User: The target is nucleoid-associated protein G3M56_009960, from bacteria: MNIAKMMKQAQQMQKQMGEMQEKLAAEQVEASVGGGKVTVTATGGGDVVAIKIDKSVVDPEDTEFLEDLILSGVQAAISKGRERAEGEMKKITGGMGLPGMGF
The starting minibinder is: LYERFERVLERLADKDPELAREAEKTIRRLFRYIRIFERRFRRYRRFGDRDDDRHRRDGREFIRDIRRFISIFIDEIQDYINQ

The predicted pose of the binder on its target:
Amino acid sequence: MNIAKMMKQAQQMQKQMGEMQEKLAAEQVEASVGGGKVTVTATGGGDVVAIKIDKSVVDPEDTEFLEDLILSGVQAAISKGRERAEGEMKKITGGMGLPGMGF
Amino acid sequence: LYERFERVLERLADKDPELAREAEKTIRRLFRYIRIFERRFRRYRRFGDRDDDRHRRDGREFIRDIRRFISIFIDEIQDYINQ
């Protein structure tokens, strides 16, 4: 492979990774747990940006239940963002045809 | 890999300054994206659903593939310098 062709491939990969980063940072995903009582919003980039809690699950004498719901909601929201990111990764590496990467 | 890139880039600049400028710009941006995605994958692992090891491996494979591409590109630059 000559250097001019490799340069074009590198520039194309760089552009695609930049587009992926922008897309994932802008997209939001939601996960609801506890029958909808806790909703967590995250980005495709894995940033948690909002948590909404229904007052019916807030009990000052039982904070462990709420803590478990929040943790579950955060994990679910981040996992949804990860799924979005994995789809974009396949487009970048699966479309490049790089020697040794696809064997 | 980054240290090898810098040494090869210095030699490329002596032979072909314009190509060295373009290679530097492009590869430094690729390294920047690798760091961004590495942090993102760490976050997924720490705070995401831990029951699915497949997602963890996919992120590592993606970073590995990009690093391998950079390594191959540096090899081509080095061959060009030696011509």
């Amino acid at each position: 492979m000559n250097i001019a062709k490799m340069m074009k491939q590198a520039q194309q990969m760089q552009k695609q990774m930049g587009e992926m980063q922008e897309k994932l940072a802008a997209e939001q995903v939601e996960a609801s747990v506890g029958g909808g009582k806790v909703t967590v919003t995250a980005t495709g980039g894995g940033d948690v940006v909002a948590i909404k809690i229904d007052k019916s699950v807030v009990d000052p004498e039982d904070t462990e239940f709420l803590e478990d719901l929040i943790l579950s909601g955060v994990q679910a929201a981040i996992s949804k963002g990860r799924e979005r990111a994995e789809g974009e990764m396949k487009k970048i590496t699966g479309g490049m045809g790089l020697p040794g990467m696809g064997f | 890999l980054y240290e090898r890139f810098e040494r090869v880039l210095e030699r490329l600049a002596d032979k072909d300054p314009e190509l060295a400028r373009e290679a530097e710009k492009t590869i430094r941006r690729l390294f920047r994206y690798i760091r961004i995605f590495e942090r993102r994958f760490r976050r997924y692992r720490r705070f995401g659903d831990r029951d699915d090891d497949r997602h963890r491996r996919d992120g590592r494979e993606f970073i590995r593939d990009i690093r391998r591409f950079i390594s191959i590109f540096i090899d081509e630059i080095q061959d060009y310098i030696n011509q």
How does it sit?

Model: Its second and third helices lie along a methionine-rich target helix, from Ile3 to Gln21, and also reach the target's Gly44 to Asp47 loop and its helix from Ile78 to Thr93. All structures and binding effects here are computed estimates, not measurements. Each step is compared with the reference, the best design so far.

User: The first step replaces binder Ala23 with Pro, Tyr33 with Val, Tyr44 with Phe and Phe47 with Tyr. On the target, Ala23 grazes Met7, Tyr33 covers Gln14, Met17 and Gly18, Tyr44 hydrogen-bonds to Gly44's backbone, and Phe47 meets Ile78. What's the likely effect?

Model: Likely a large loss in binding, with no reliable pose. Proline may disrupt the second helix, but no replacement can be singled out.

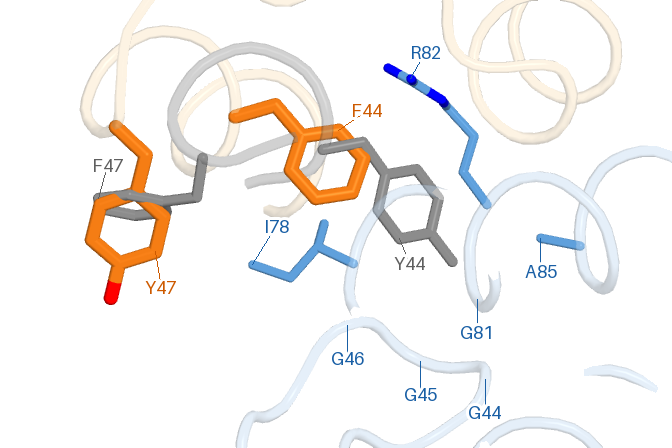
Tyr44 to Phe and Phe47 to Tyr, overlaid on the earlier pose near target Gly44 and Ile78, with old side chains gray, new ones orange and target residues blue. The close-ups each come from a single predicted structure, whose polar contacts are dashed; the discussion ignores those that don't recur across predictions.

User: Binder Gly48, in a loop, skims target Gln75, Ile78 and Ser79. Would Gly48 to Ala hurt the grip?

Model: Yes, predicted binding weakens. Alanine only brushes target Arg82, and binder Asp49 loses its backbone hydrogen bond to target Ser79. The loop may favor glycine's flexibility.

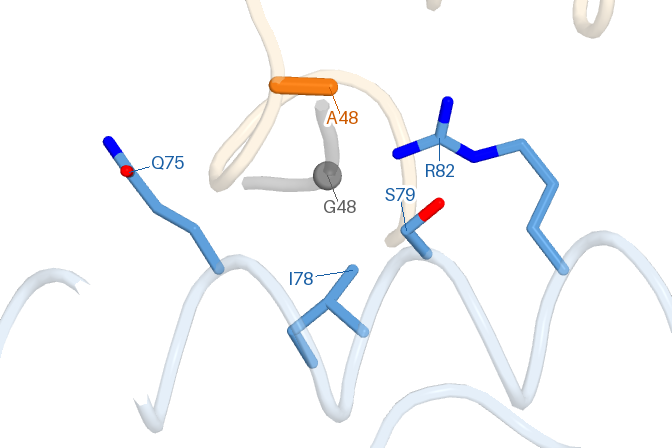
Gly48 to Ala, near target Ser79 and Arg82.

User: Do Arg29 to Val, Asp58 to Glu, Ile66 to Lys and Phe73 to Glu weaken or strengthen it? The old residues respectively face target Gln14; Glu86; Met13 and Met17; and Met6, Met7 and Ala10.

Model: Together they weaken it in the prediction. Glu73 keeps only target Met6, while the others keep their partners. Placing two charges against methionines is a plausible cause.

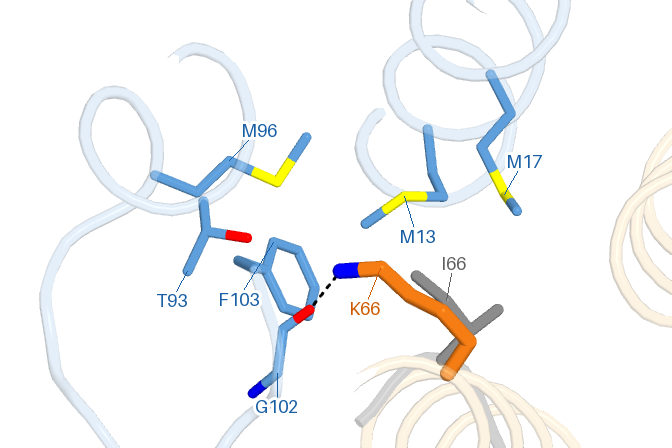
Ile66 to Lys, beside target Met13 and Met17.

User: Besides its hydrogen bond, binder Tyr44 rests on target Gly45, Gly46, Arg82 and Ala85. Is Tyr44 to Lys neutral?

Model: No, it is predicted to be detrimental. Lysine finds no lasting contact, perhaps because target Arg82 repels it.

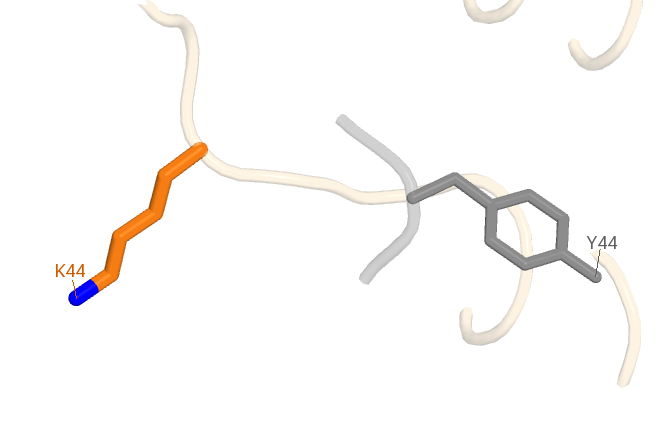
Tyr44 to Lys, with the old binder overlaid on the new pose and no target residue close enough to draw.

User: Binder Ile72 leans on target Met6. Should I prioritize Ile72 to Leu?

Model: There's no particular reason, as expected binding is about unchanged. Leucine only grazes Met6, suggesting that this contact contributes little.

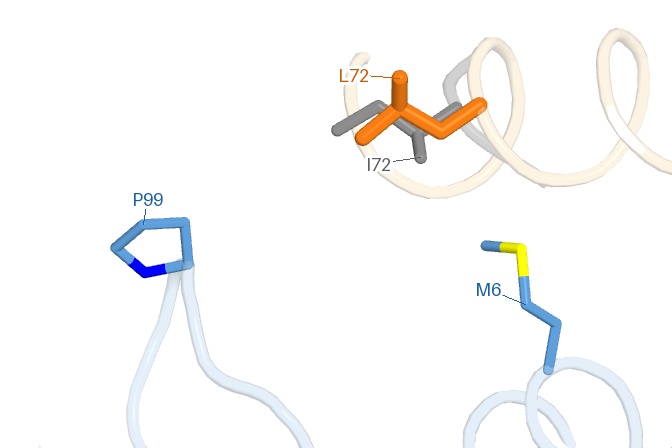
Ile72 to Leu, near target Met6 and Pro99.

User: Take Tyr33 to Leu, Ile66 to Ser, Arg68 to Tyr and Glu76 to Met. Tyr33 and Ile66 share target Met17, Arg68 skims Met101, and Glu76 touches Met6. Better, worse or tie?

Model: A predicted tie. Leu33 drops target Gln14, Ser66 barely reaches its methionines, and Tyr68 has no stable partner. Met76 spreads over target Met1 to Ile3 as well as Met6, possibly compensating.

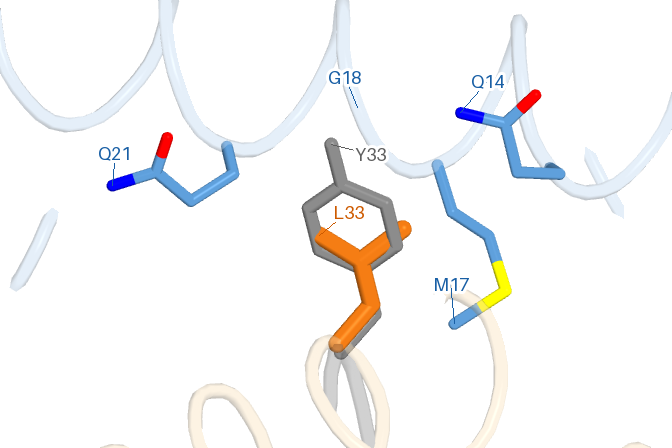
Tyr33 to Leu, by target Met17 and Gly18.

User: What's the likely effect of Tyr44 to Phe, Gly48 to Ala, His55 to Thr and Arg68 to Lys? His55 touches target Arg82 and hydrogen-bonds to Glu86, and the others sit as before.

Model: Likely no real change. Phe44 and Thr55 lack the old hydrogen bonds, Ala48 again brushes target Arg82, and Lys68 meets Pro99. Phe44 adds target Ile78 and Gly81, which might offset the cost of Ala48.

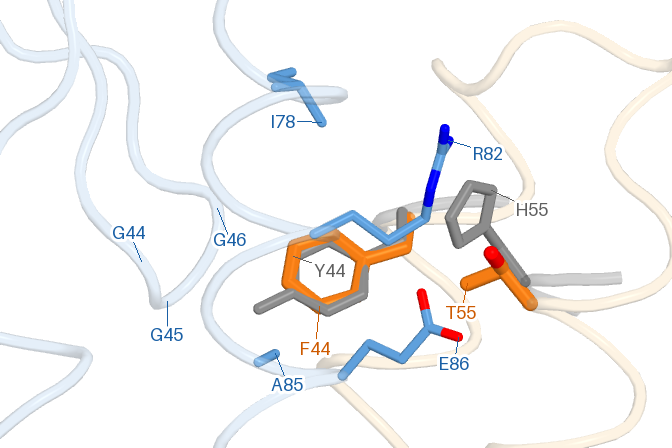
Tyr44 to Phe and His55 to Thr, around target Gly45, Arg82 and Glu86.

User: Would Leu30 to Ile, Tyr44 to Gln, Phe47 to Leu and Asp65 to Phe hurt the grip? Leu30 contacts target Met13 and Gln14, Tyr44 the glycine loop and Phe47 Ile78, while Asp65 hardly reaches Thr93 and Met101.

Model: No, predicted binding improves, and this becomes the reference. Ile30 adds target Met17, Gln44 lies on Ile78 and Arg82, and Leu47 keeps Ile78. Phe65 gathers target Thr93, Met96, Leu98, Met101 and Phe103. A ring should suit that greasy tail better than a charge, though its contribution isn't isolated.

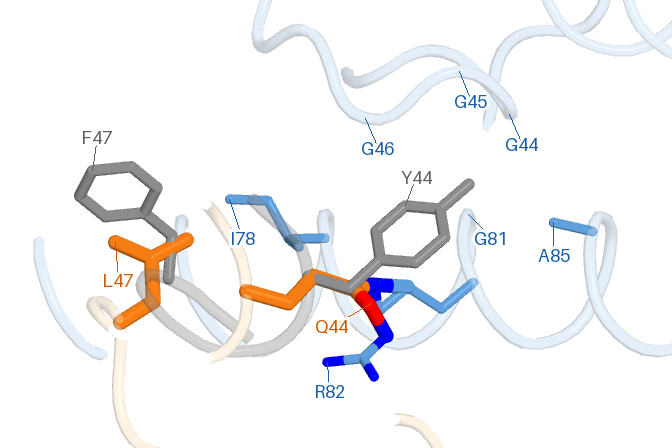
Tyr44 to Gln and Phe47 to Leu, near target Ile78 and Arg82.

User: Binder Phe62 nestles among target Met17, Met89, Ile92 and Thr93. Does Phe62 to Leu weaken or strengthen the grip?

Model: It weakens the modelled grip. Leucine keeps only Met89 and Thr93, and seems too small to bridge the two target helices.

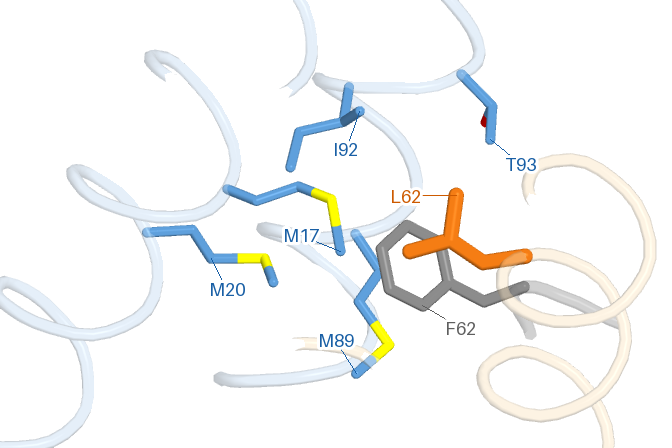
Phe62 to Leu, among target Met17, Met89, Ile92 and Thr93.

User: Binder Arg40 lies against target Gly45. Is Arg40 to Met neutral?

Model: No, it is predicted to be beneficial and joins the reference. Methionine keeps Gly45 and adds target Leu24, while binder Phe62 gains target Met20. An uncharged, flexible chain probably fits this nonpolar patch better.

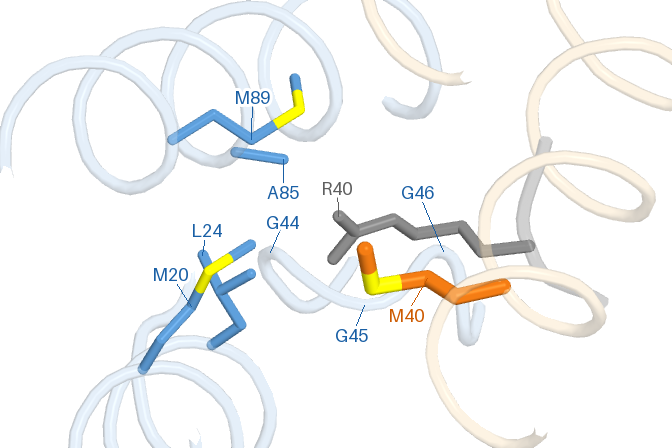
Arg40 to Met, by target Leu24 and Gly45.

User: Binder Tyr33 now covers target Met17, Gly18 and Gln21. Should I prioritize Tyr33 to Leu alone?

Model: Not especially, since predicted binding holds steady. Leucine covers the same residues, so the ring and hydroxyl appear dispensable.

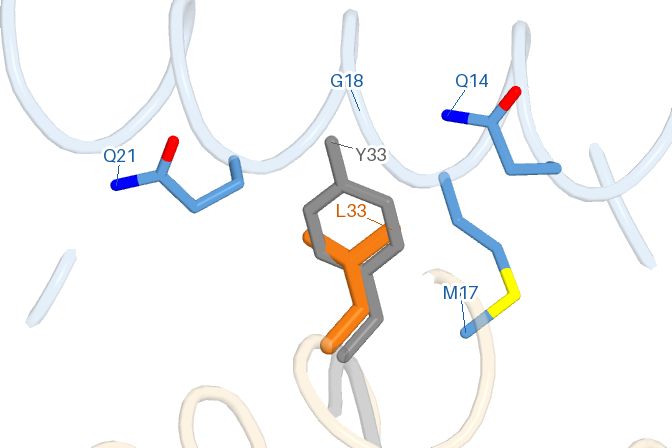
Tyr33 to Leu, against target Met17, Gly18 and Gln21.

User: Binder Ile36 just brushes target Gln21. Is Ile36 to Val better, worse or a tie?

Model: A computed tie. Valine settles against Gln21, but this peripheral contact seems to matter little.

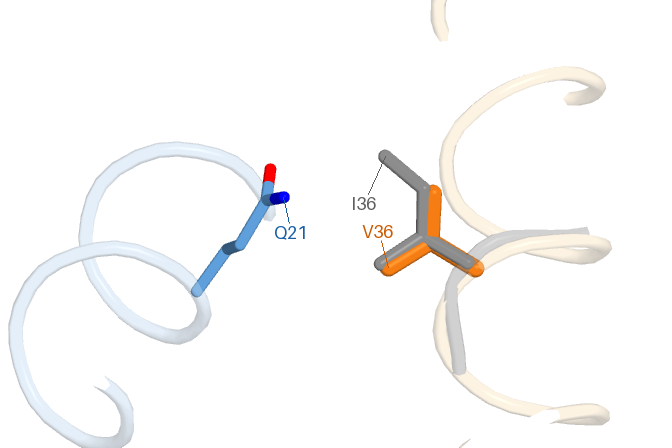
Ile36 to Val, beside target Gln21.

User: What's the likely effect of Arg29 to Gln, Tyr33 to Ile, Arg43 to Ala and Arg68 to Met? Arg29 touches target Gln14, Tyr33 spans Met17 to Gln21, Arg43 forms a salt bridge with Asp47, and Arg68 now meets Phe103.

Model: Likely a loss in binding. Gln29 keeps target Gln14, but Ile33 retains only Met17, Met68 merely skims Leu98, and Ala43 loses contact. The missing salt bridge and thinner packing could both contribute.

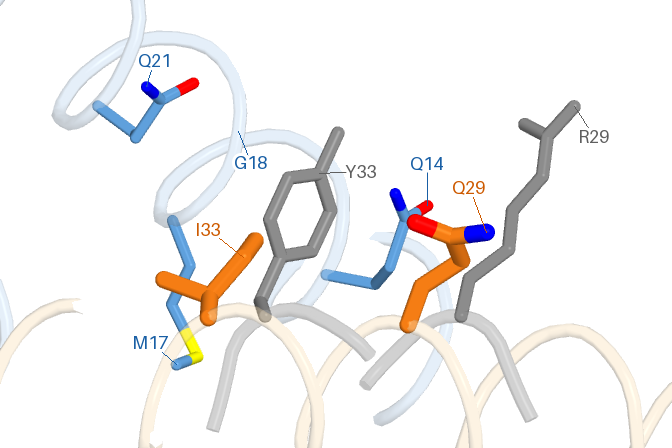
Tyr33 to Ile and Arg29 to Gln, along target Gln14, Met17 and Gln21.

User: Binder Ile66 sits on target Met13 and Met17. Would Ile66 to His hurt the grip?

Model: Yes, binding is expected to weaken. Histidine touches both methionines, yet binder Met40 loses target Leu24, Leu47 loses target Ile78, and Gln44 loses a hydrogen bond to target Gly44. A bulky polar ring may shift the pose, whereas small serine was tolerated in combination.

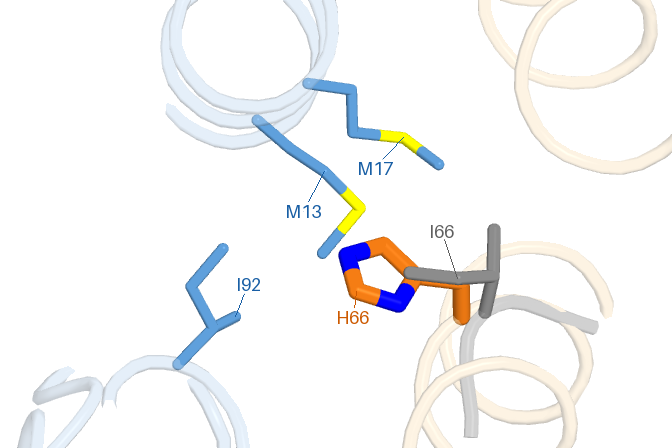
Ile66 to His, by target Met13 and Met17.

User: Does Arg68 to Glu, at the binder's contact with target Phe103, weaken or strengthen the grip?

Model: Neither, as the predicted grip is essentially unchanged. Glutamate touches target Met101 instead, and charge seems unimportant here.

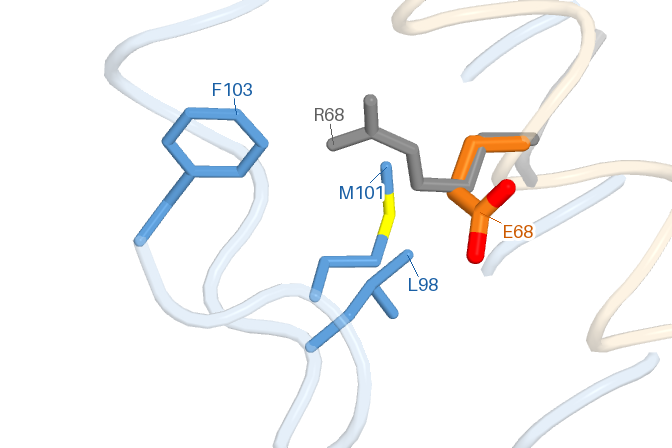
Arg68 to Glu, near target Met101 and Phe103.

User: Are Arg45 to Asn, Ile72 to Arg, Phe73 to Leu and Glu76 to Leu neutral together? Arg45 grazes target Arg82, the other three touch Met6, and Phe73 also meets Met7.

Model: No, they are predicted to be strongly detrimental. Asn45 has no steady partner and the rest keep theirs, but binder Leu19 loses target Ile3 and Met7, and binder Thr26 loses Met7. That end may loosen, though the contacts don't fully explain so large a drop.

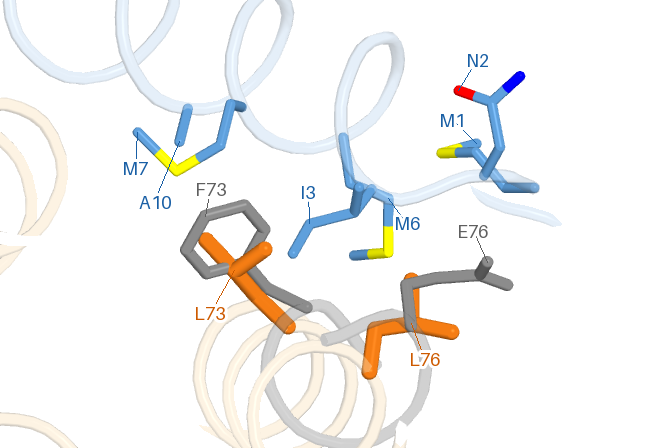
Phe73 to Leu and Glu76 to Leu, near target Met6 and Met7.

User: Which design is best overall?

Model: The one carrying Leu30 to Ile, Arg40 to Met, Tyr44 to Gln, Phe47 to Leu and Asp65 to Phe. It is predicted to bind far better than the start, with a confidently modelled interface.

Its sequence is: LYERFERVLERLADKDPELAREAEKTIRRIFRYIRIFERMFRRQRRLGDRDDDRHRRDGREFIRFIRRFISIFIDEIQDYINQ

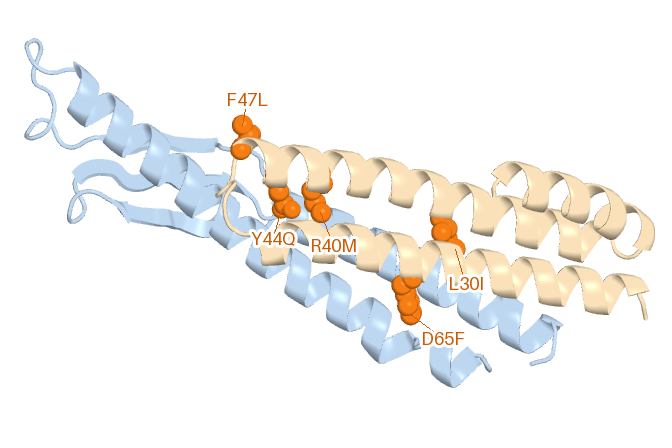
The final complex, with the target pale blue, the binder pale orange and the changed side chains as orange spheres.

User: What does this target want from a binder?

Model: The predictions favor a broad nonpolar face against its methionines. Single replacements support binder Phe62 near target Met89 and Ile92, Met40 against target Leu24, and Ile66 on target Met13 and Met17. Binder Phe37, Phe69 and Phe73 extend that face, and Ile30, Phe65 and the salt bridge from Arg43 to target Asp47 look useful, though none is tested alone.

Binder position 44 accepts Tyr or, in combination, Phe or Gln. Position 33 takes Tyr or Leu, 36 Ile or Val, 68 Arg or Glu, and 72 Ile or Leu. The predictions disfavor Lys44, Leu62, His66 and Ala48 on its own and, less certainly, proline within a helix or new charges against the target's methionines.